# Redesigning a minibinder against a DUF6566 domain-containing protein

Target sequence: MQNQQEAQVRDPYRGHEIRVWARRNDSGAWRDEVQVYVGGERIELVVPAADGPDWMTENEALLAGVERGRYMVDKRIDDD

Starting binder sequence: PMTLKELALKIIEESLEFLKENSPSDSHKEFREKLEELKEEVEEEEDIDPDLAKSVRLWYKEMYKHWFEQQQ

A model of the two together, with the target as the first chain:
Amino acid sequence: MQNQQEAQVRDPYRGHEIRVWARRNDSGAWRDEVQVYVGGERIELVVPAADGPDWMTENEALLAGVERGRYMVDKRIDDD
Amino acid sequence: PMTLKELALKIIEESLEFLKENSPSDSHKEFREKLEELKEEVEEEEDIDPDLAKSVRLWYKEMYKHWFEQQQ
Repeated sequence: MQNQQEAQVRDPYRGHEIRVWARRNDSGAWRDEVQVYVGGERIELVVPAADGPDWMTENEALLAGVERGRYMVDKRIDDD
Repeated sequence: PMTLKELALKIIEESLEFLKENSPSDSHKEFREKLEELKEEVEEEEDIDPDLAKSVRLWYKEMYKHWFEQQQ
């Protein structure tokens, strides 16, 4: 049973809603987790490999997640 | 949940409070001045520009890296 906490950030952007969480990994670094929604339903976007830097703080990860989410939405719209 | 604007302002205000609580230096003065400039830009917009959000993150990251290096 999955118990997903409420998103820490919600960003309405170009008809989408970007939801972001910050997760702490085993080494103590922060990583962003991004989900994109349309009309209240999650859509699947190709998530780039986790090549980005580890983030030093929770807030940094959250902001980076929004940046990545907006980029993915832009690519989706431009590819359509 | 926070909006992008609320998150950016939170980061800027926490950074400015951090700098105020610590003894200022010339490098801290530069960070403080830039953060105040960014705060004004963020406050003027209801939906902030992605480039502005990125600038907030990059200055925040540089401030923390500088501070952690000073603590060694």

The target was a DUF6566 domain-containing protein, or possibly one domain of it, and the binder had 72 residues. The site centred on a target helix, where nonpolar L62, L63, A64 and V66 lay among polar N59 and charged E60, E67 and R70. Flanking it were a target strand including Q8 to D11 and a loop comprising W55, M56 and T57.

The starting binder met the strand with its N-terminal loop and the helix with its own helices 1 and 3, the latter also reaching the target loop. All structures and outcomes described here came from computation, with none measured in the laboratory. Each round altered the binder's working design, the best version found up to that point.

Round 1. L7I, in helix 1, ranked lower than the starting design. Leucine had rested against target N59, L62 and L63; isoleucine kept the two leucines but exchanged N59 for target V9, which binder M2 ceased to touch. Since these side chains are equal in size and similarly hydrophobic, the cost probably came from shape.

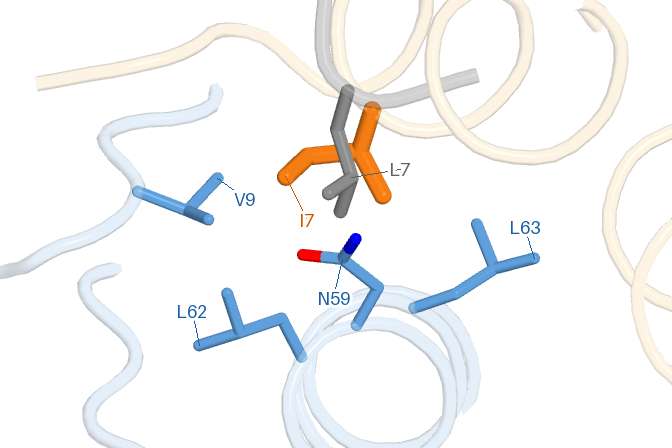
L7I beside target V9, N59, L62 and L63, with the old side chain in gray, the new one in orange and target residues in blue. Only one of the repeated predictions is pictured each time, with dashes for its possible hydrogen bonds; the description keeps to bonds found in a majority of the models.

Round 2. M2D, in the N-terminal loop, was predicted to impair binding severely. Methionine had lain against target V9 while its backbone hydrogen-bonded to the backbone of target Q8 and R10. The variant could not be placed reliably on the target. A charge beside nonpolar V9 may have disfavored this strand-like pairing.

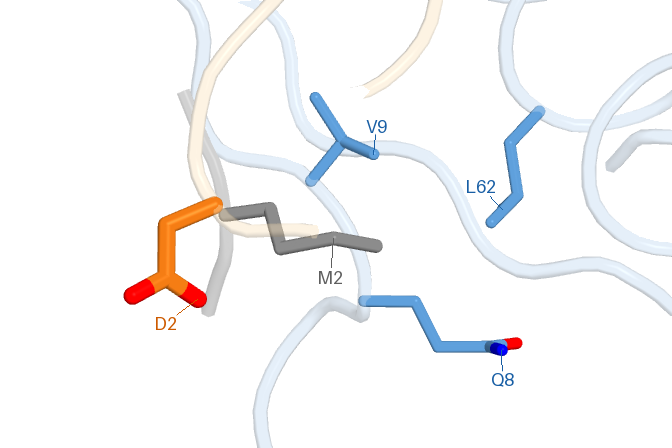
M2D with target Q8, V9 and L62.

Round 3. F68I, in helix 3, left the ranking essentially unchanged and was not kept. Neither side chain made a persistent contact with the target, which probably explained the indifference. Elsewhere, binder K10 gained contact with target N59 and binder R57 lost contact with target E60.

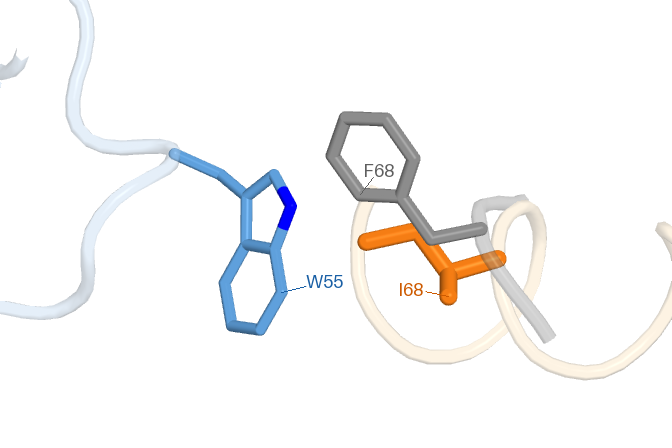
F68I near target W55, with the old binder superimposed on the new pose.

Round 4. M2D/L7H/K54N ranked far lower. It put polar groups in place of the methionine against target V9 and the leucine against target L62 and L63, and removed the helix 3 lysine beside target E67. No dependable model of the complex emerged. M2D had been very costly alone, so little could be learned about the other two changes.

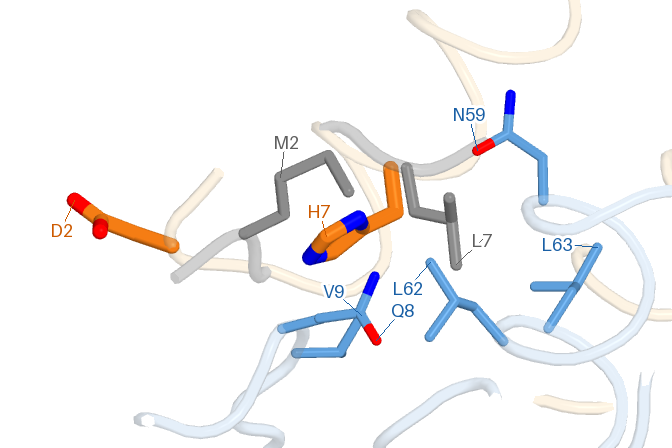
L7H and M2D overlaid on the earlier pose, with target Q8, V9, N59, L62 and L63.

Round 5. With P1E/L7F/E14A, predicted binding was greatly impaired. Binder P1 had touched target R10, and binder E14, in helix 1, had hydrogen-bonded to target N59, which an alanine side chain cannot do. Phenylalanine may also have been too bulky beside target L62 and L63, but the variant's placement was uncertain and the changes could not be separated.

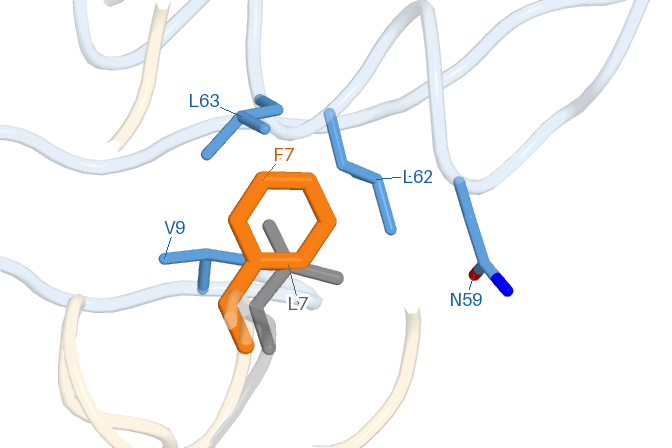
L7F overlaid on the earlier pose, with target V9, N59, L62 and L63.

Round 6. L7Y/K10Q, both in helix 1, ranked much lower and yielded no trustworthy pose. Binder K10 had only grazed target N59, whereas L7 had sat against the target's central leucines. Suspicion therefore fell on the large tyrosine, in keeping with the other ring-bearing replacements at position 7, although none was tested alone.

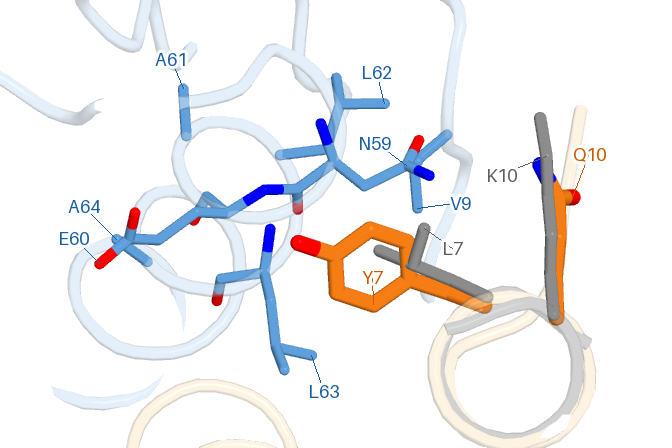
L7Y and K10Q overlaid on the earlier pose, with target V9 and N59 through A64.

Round 7. L4E/D47E was predicted to impair binding sharply. Binder L4, in helix 1, had covered target V66, while loop residue D47 had formed a salt bridge with target R70, close to the like charge of target D11. The new contacts could not be established. Because D47E preserved its charge, placing a carboxylate against nonpolar V66 seemed the likelier cause.

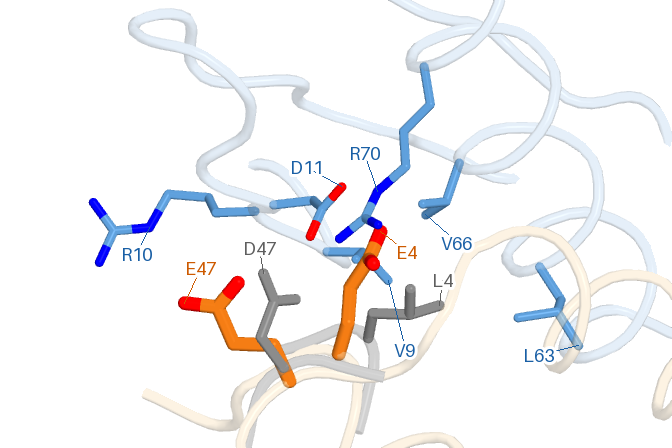
L4E and D47E overlaid on the earlier pose, with target residues including D11, V66 and R70.

Round 8. I48G/V56G ranked lower. Loop residue 48 lost its light touch on target R70, and position 56 in helix 3, formerly packed against target L63, now only brushed L63 and E67. The binder shifted, and its D47 lost the salt bridge to target R70. Glycine offers no side chain for packing and tends to destabilize helices, and either effect could have contributed.

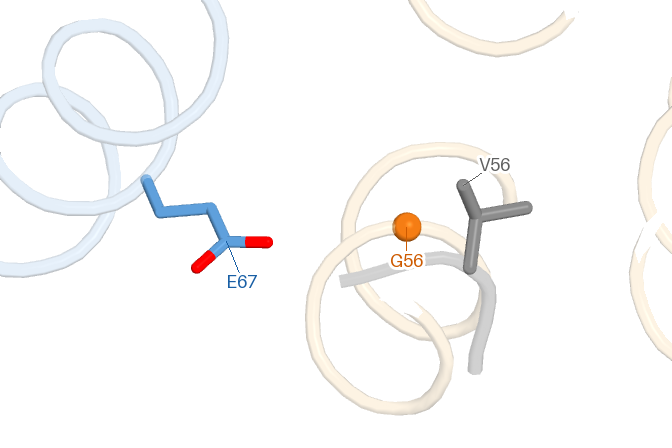
V56G near target E67, with the old binder superimposed on the new pose.

Round 9. P50S, early in helix 3, was predicted to improve binding and was carried forward. Proline had scarcely reached target R70, whereas serine formed a hydrogen bond with it. A small hydroxyl-bearing side chain can accept such a bond from arginine without crowding it, a plausible reason for the gain from this single change.

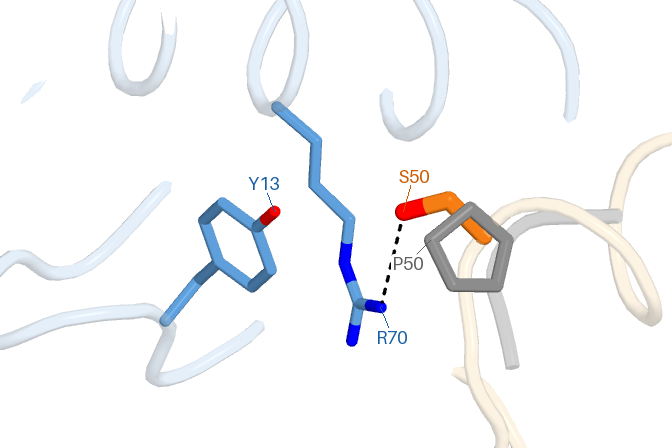
P50S with target Y13 and R70.

Round 10. P1Q/I48E ranked far lower than the new working design. Glutamine at position 1 hydrogen-bonded to target R10 but gave up proline's contact with target V9, while position 48 kept its backbone hydrogen bond to target R70. The binder also lost the bond from S50 to target R70, and the packing of R57 and Y60 against target E60 and T57, respectively. These losses may have outweighed the added bond.

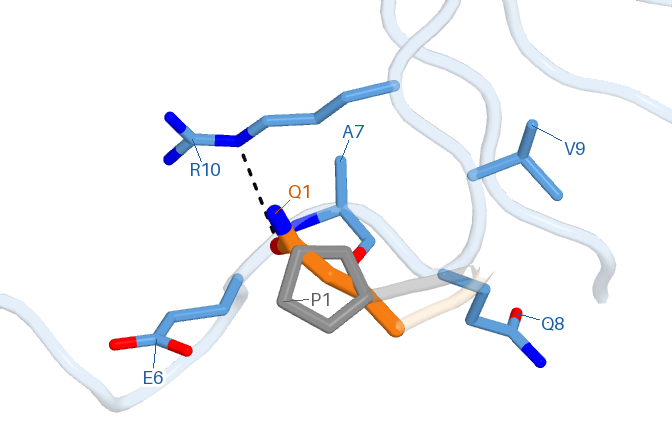
P1Q alongside target E6 through R10.

Round 11. For L4H/I48T, the prediction was a large impairment of binding. Histidine retained leucine's contact with target V66, reached target D11 and R70, and hydrogen-bonded to the latter. Position 48, however, lost its backbone bond to R70, and binder Y60 lost its bond to target T57. A polar ring may have suited V66 less well than leucine, though the lost bonds offered another explanation.

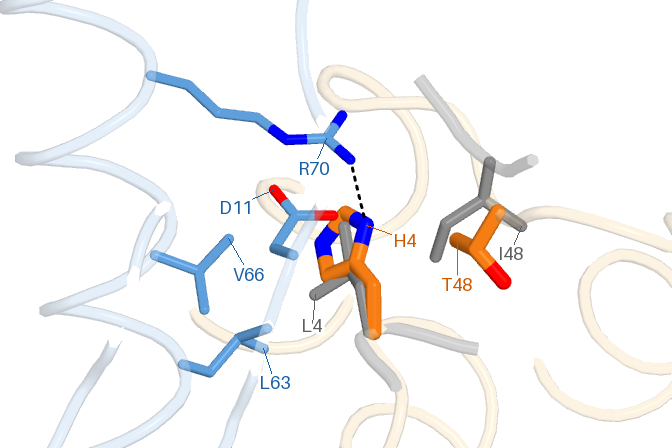
L4H and I48T with target D11, L63, V66 and R70.

Round 12. P1E/D47W/A53H ranked lower. Binder E1 formed a salt bridge with target R10, but left target V9 and approached the negative charge of target E6. Position 47, without steady contacts in the working design, now engaged target P12, Y13 and R70. In helix 3, where alanine had made only glancing contact, H53 met target L63, V66 and E67. Charge repulsion and lost packing at binder M2, R57 and Y60 perhaps outweighed these additions.

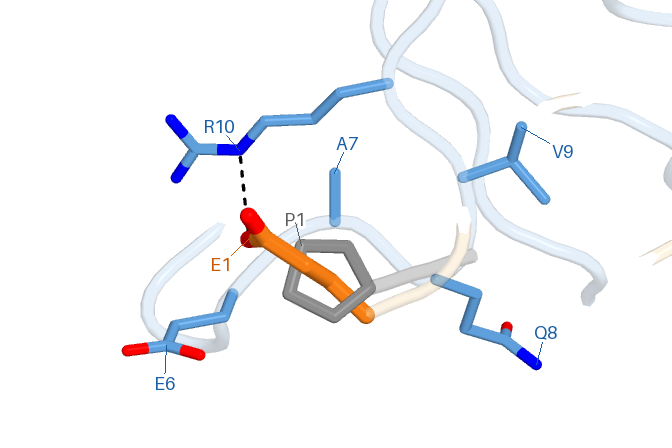
P1E alongside target E6 through R10.

Round 13. L7V/I11V ranked higher and became the working design. Both helix 1 side chains shrank but stayed nonpolar: V7 kept target L62 and L63 while releasing N59, and V11 kept target N59 and L63 while adding E60. Among other adjustments, binder K54 gained a backbone hydrogen bond with target E67, and binder Y60 left target T57. The smaller pair may have let the helices settle more favorably, but neither valine could be credited alone.

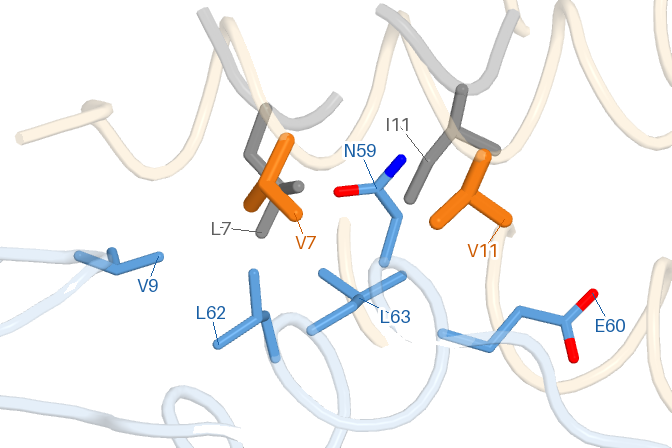
L7V and I11V with target V9, N59, E60, L62 and L63.

Round 14. K10A/R57H/Y60F was predicted to improve binding, and all three changes were retained. In helix 3, arginine had contacted target A64 and formed a salt bridge with target E67. Histidine instead nestled among target W55, E60, L63, A64 and E67, hydrogen-bonding to both glutamates. Binder F60 kept tyrosine's contact with target E60 and added nonpolar M56, while binder A10 still touched target N59. Histidine's compact ring, with two nitrogens available for bonding, plausibly suited this acidic patch, although its contribution was not isolated.

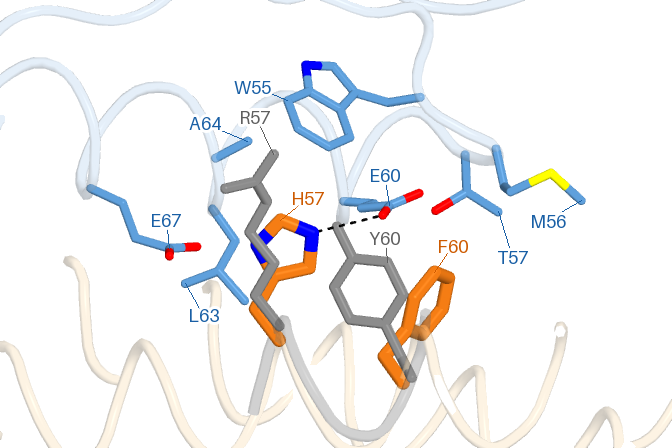
R57H and Y60F with target W55, M56, T57, E60, L63, A64 and E67.

Round 15. V7T/A10G/F60K ranked lower than that working design. Threonine still met target L62 and L63, but carried a hydroxyl where valine had a methyl, and no longer touched target V9. Glycine hardly reached target N59, and lysine stayed against target E60 but lost M56. Binder H57 also lost its hydrogen bond to target E60. Poorer nonpolar packing was a likely common thread.

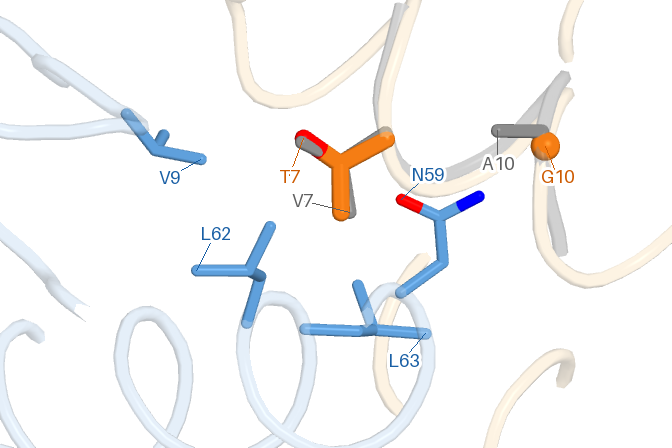
V7T and A10G with target V9, N59, L62 and L63.

Round 16. V11T/E14Q/K54E was expected to impair binding. Threonine kept target L63 but lost N59, whereas glutamine preserved the hydrogen bond to target T57 and added one to N59. Position 54 remained against target E67, now with a matching negative charge. That repulsion, or the added polarity beside target L63, may have cost more than the new bond supplied.

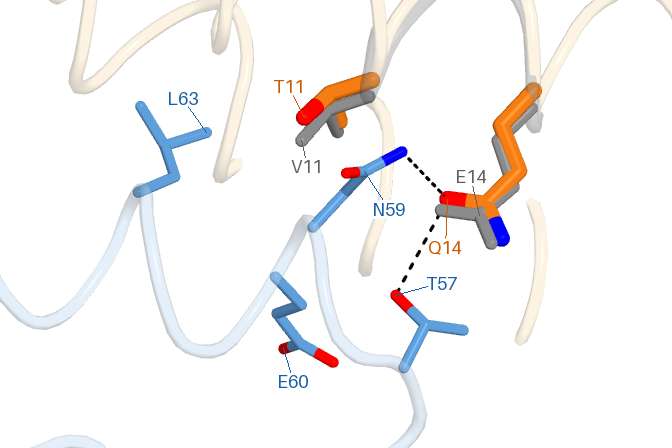
E14Q and V11T with target T57, N59, E60 and L63.

Round 17. S50W ranked far lower. Tryptophan spread over target V66, E67 and R70, but serine's hydrogen bond to R70 disappeared, and binder H57 lost both its bond and its packing with target E67. The bulky ring apparently disrupted specific polar interactions. Together with the earlier proline comparison, this argued for a small hydrogen-bonding residue here.

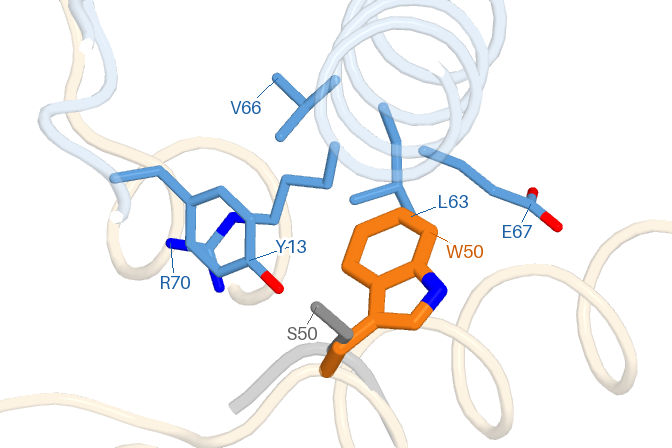
S50W with target Y13, L63, V66, E67 and R70.

Round 18. A10Q/Y64L made no appreciable difference to the ranking, and the working design stood. Glutamine touched target N59 as alanine had, and leucine in helix 3 took over tyrosine's contact with target M56. Both positions appeared to tolerate replacements that preserved those contacts.

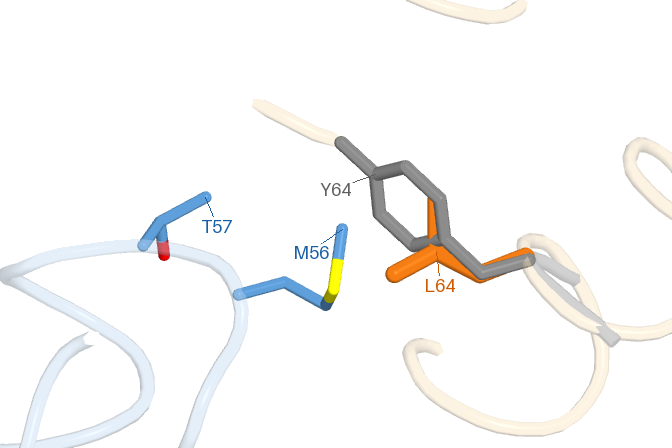
Y64L with target M56 and T57.

Round 19. L4Y/F68M was predicted to impair binding greatly. Tyrosine extended beyond target V66 to L63, E67 and R70, while binder S50 lost its bond to target R70 and binder K54 parted from target E67. Methionine lacked the contact with target M56 that F68 had by then acquired. Crowding near R70 was a reasonable inference, but either change could have contributed.

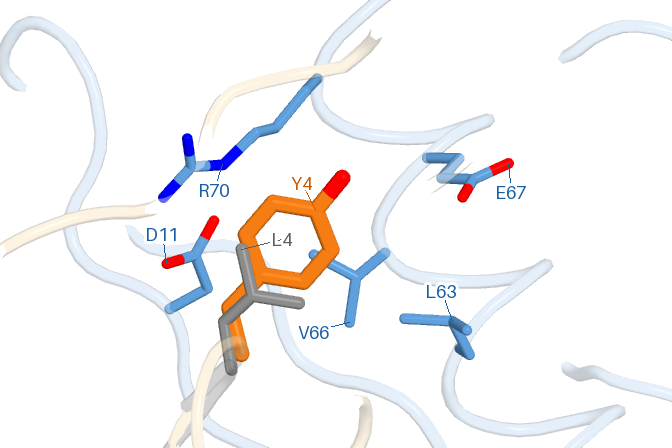
L4Y with target D11, L63, V66, E67 and R70.

The best design overall was the one reached in round 14. It carried L7V/K10A/I11V/P50S/R57H/Y60F, ranked far higher than the start, and had a confidently predicted interface.

Final binder sequence: PMTLKEVALAVIEESLEFLKENSPSDSHKEFREKLEELKEEVEEEEDIDSDLAKSVHLWFKEMYKHWFEQQQ

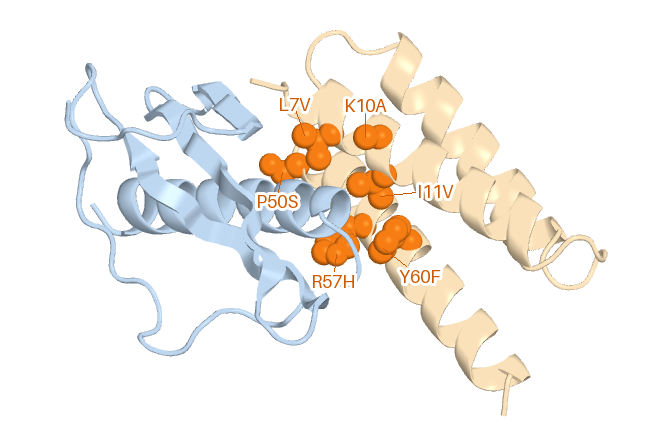
The final complex, with the target in pale blue, the binder in pale orange and the side chains that differ from the start as orange spheres.

Against this target, the predictions favored compact aliphatic side chains over the nonpolar centre: binder L4 against target V66, and valines at binder positions 7, 11 and 56 around target L63. They also favored keeping binder P1 and M2 along the target strand, with the backbone of M2 paired to target Q8 and R10.

Around that centre, the preferred arrangement had a small hydrogen-bonding serine at binder position 50 for target R70, histidine at 57 between target E60 and E67, and lysine at 54 beside E67. Binder F60, Y64 and F68 offered hydrophobic surface to target M56, and polar binder E14 bonded to target T57. Binder positions 10 and 64 allowed some variation. Several of these preferences rested on combined changes and so remained tentative.

The predictions disfavored acidic residues at binder positions 2, 4 and 54, aromatic rings at 4, 7 and 50, and variants that made 7 or 11 polar or reduced 56 to glycine. Extra contacts generally did not help when they came at the expense of existing packing or the hydrogen bonds to target R70.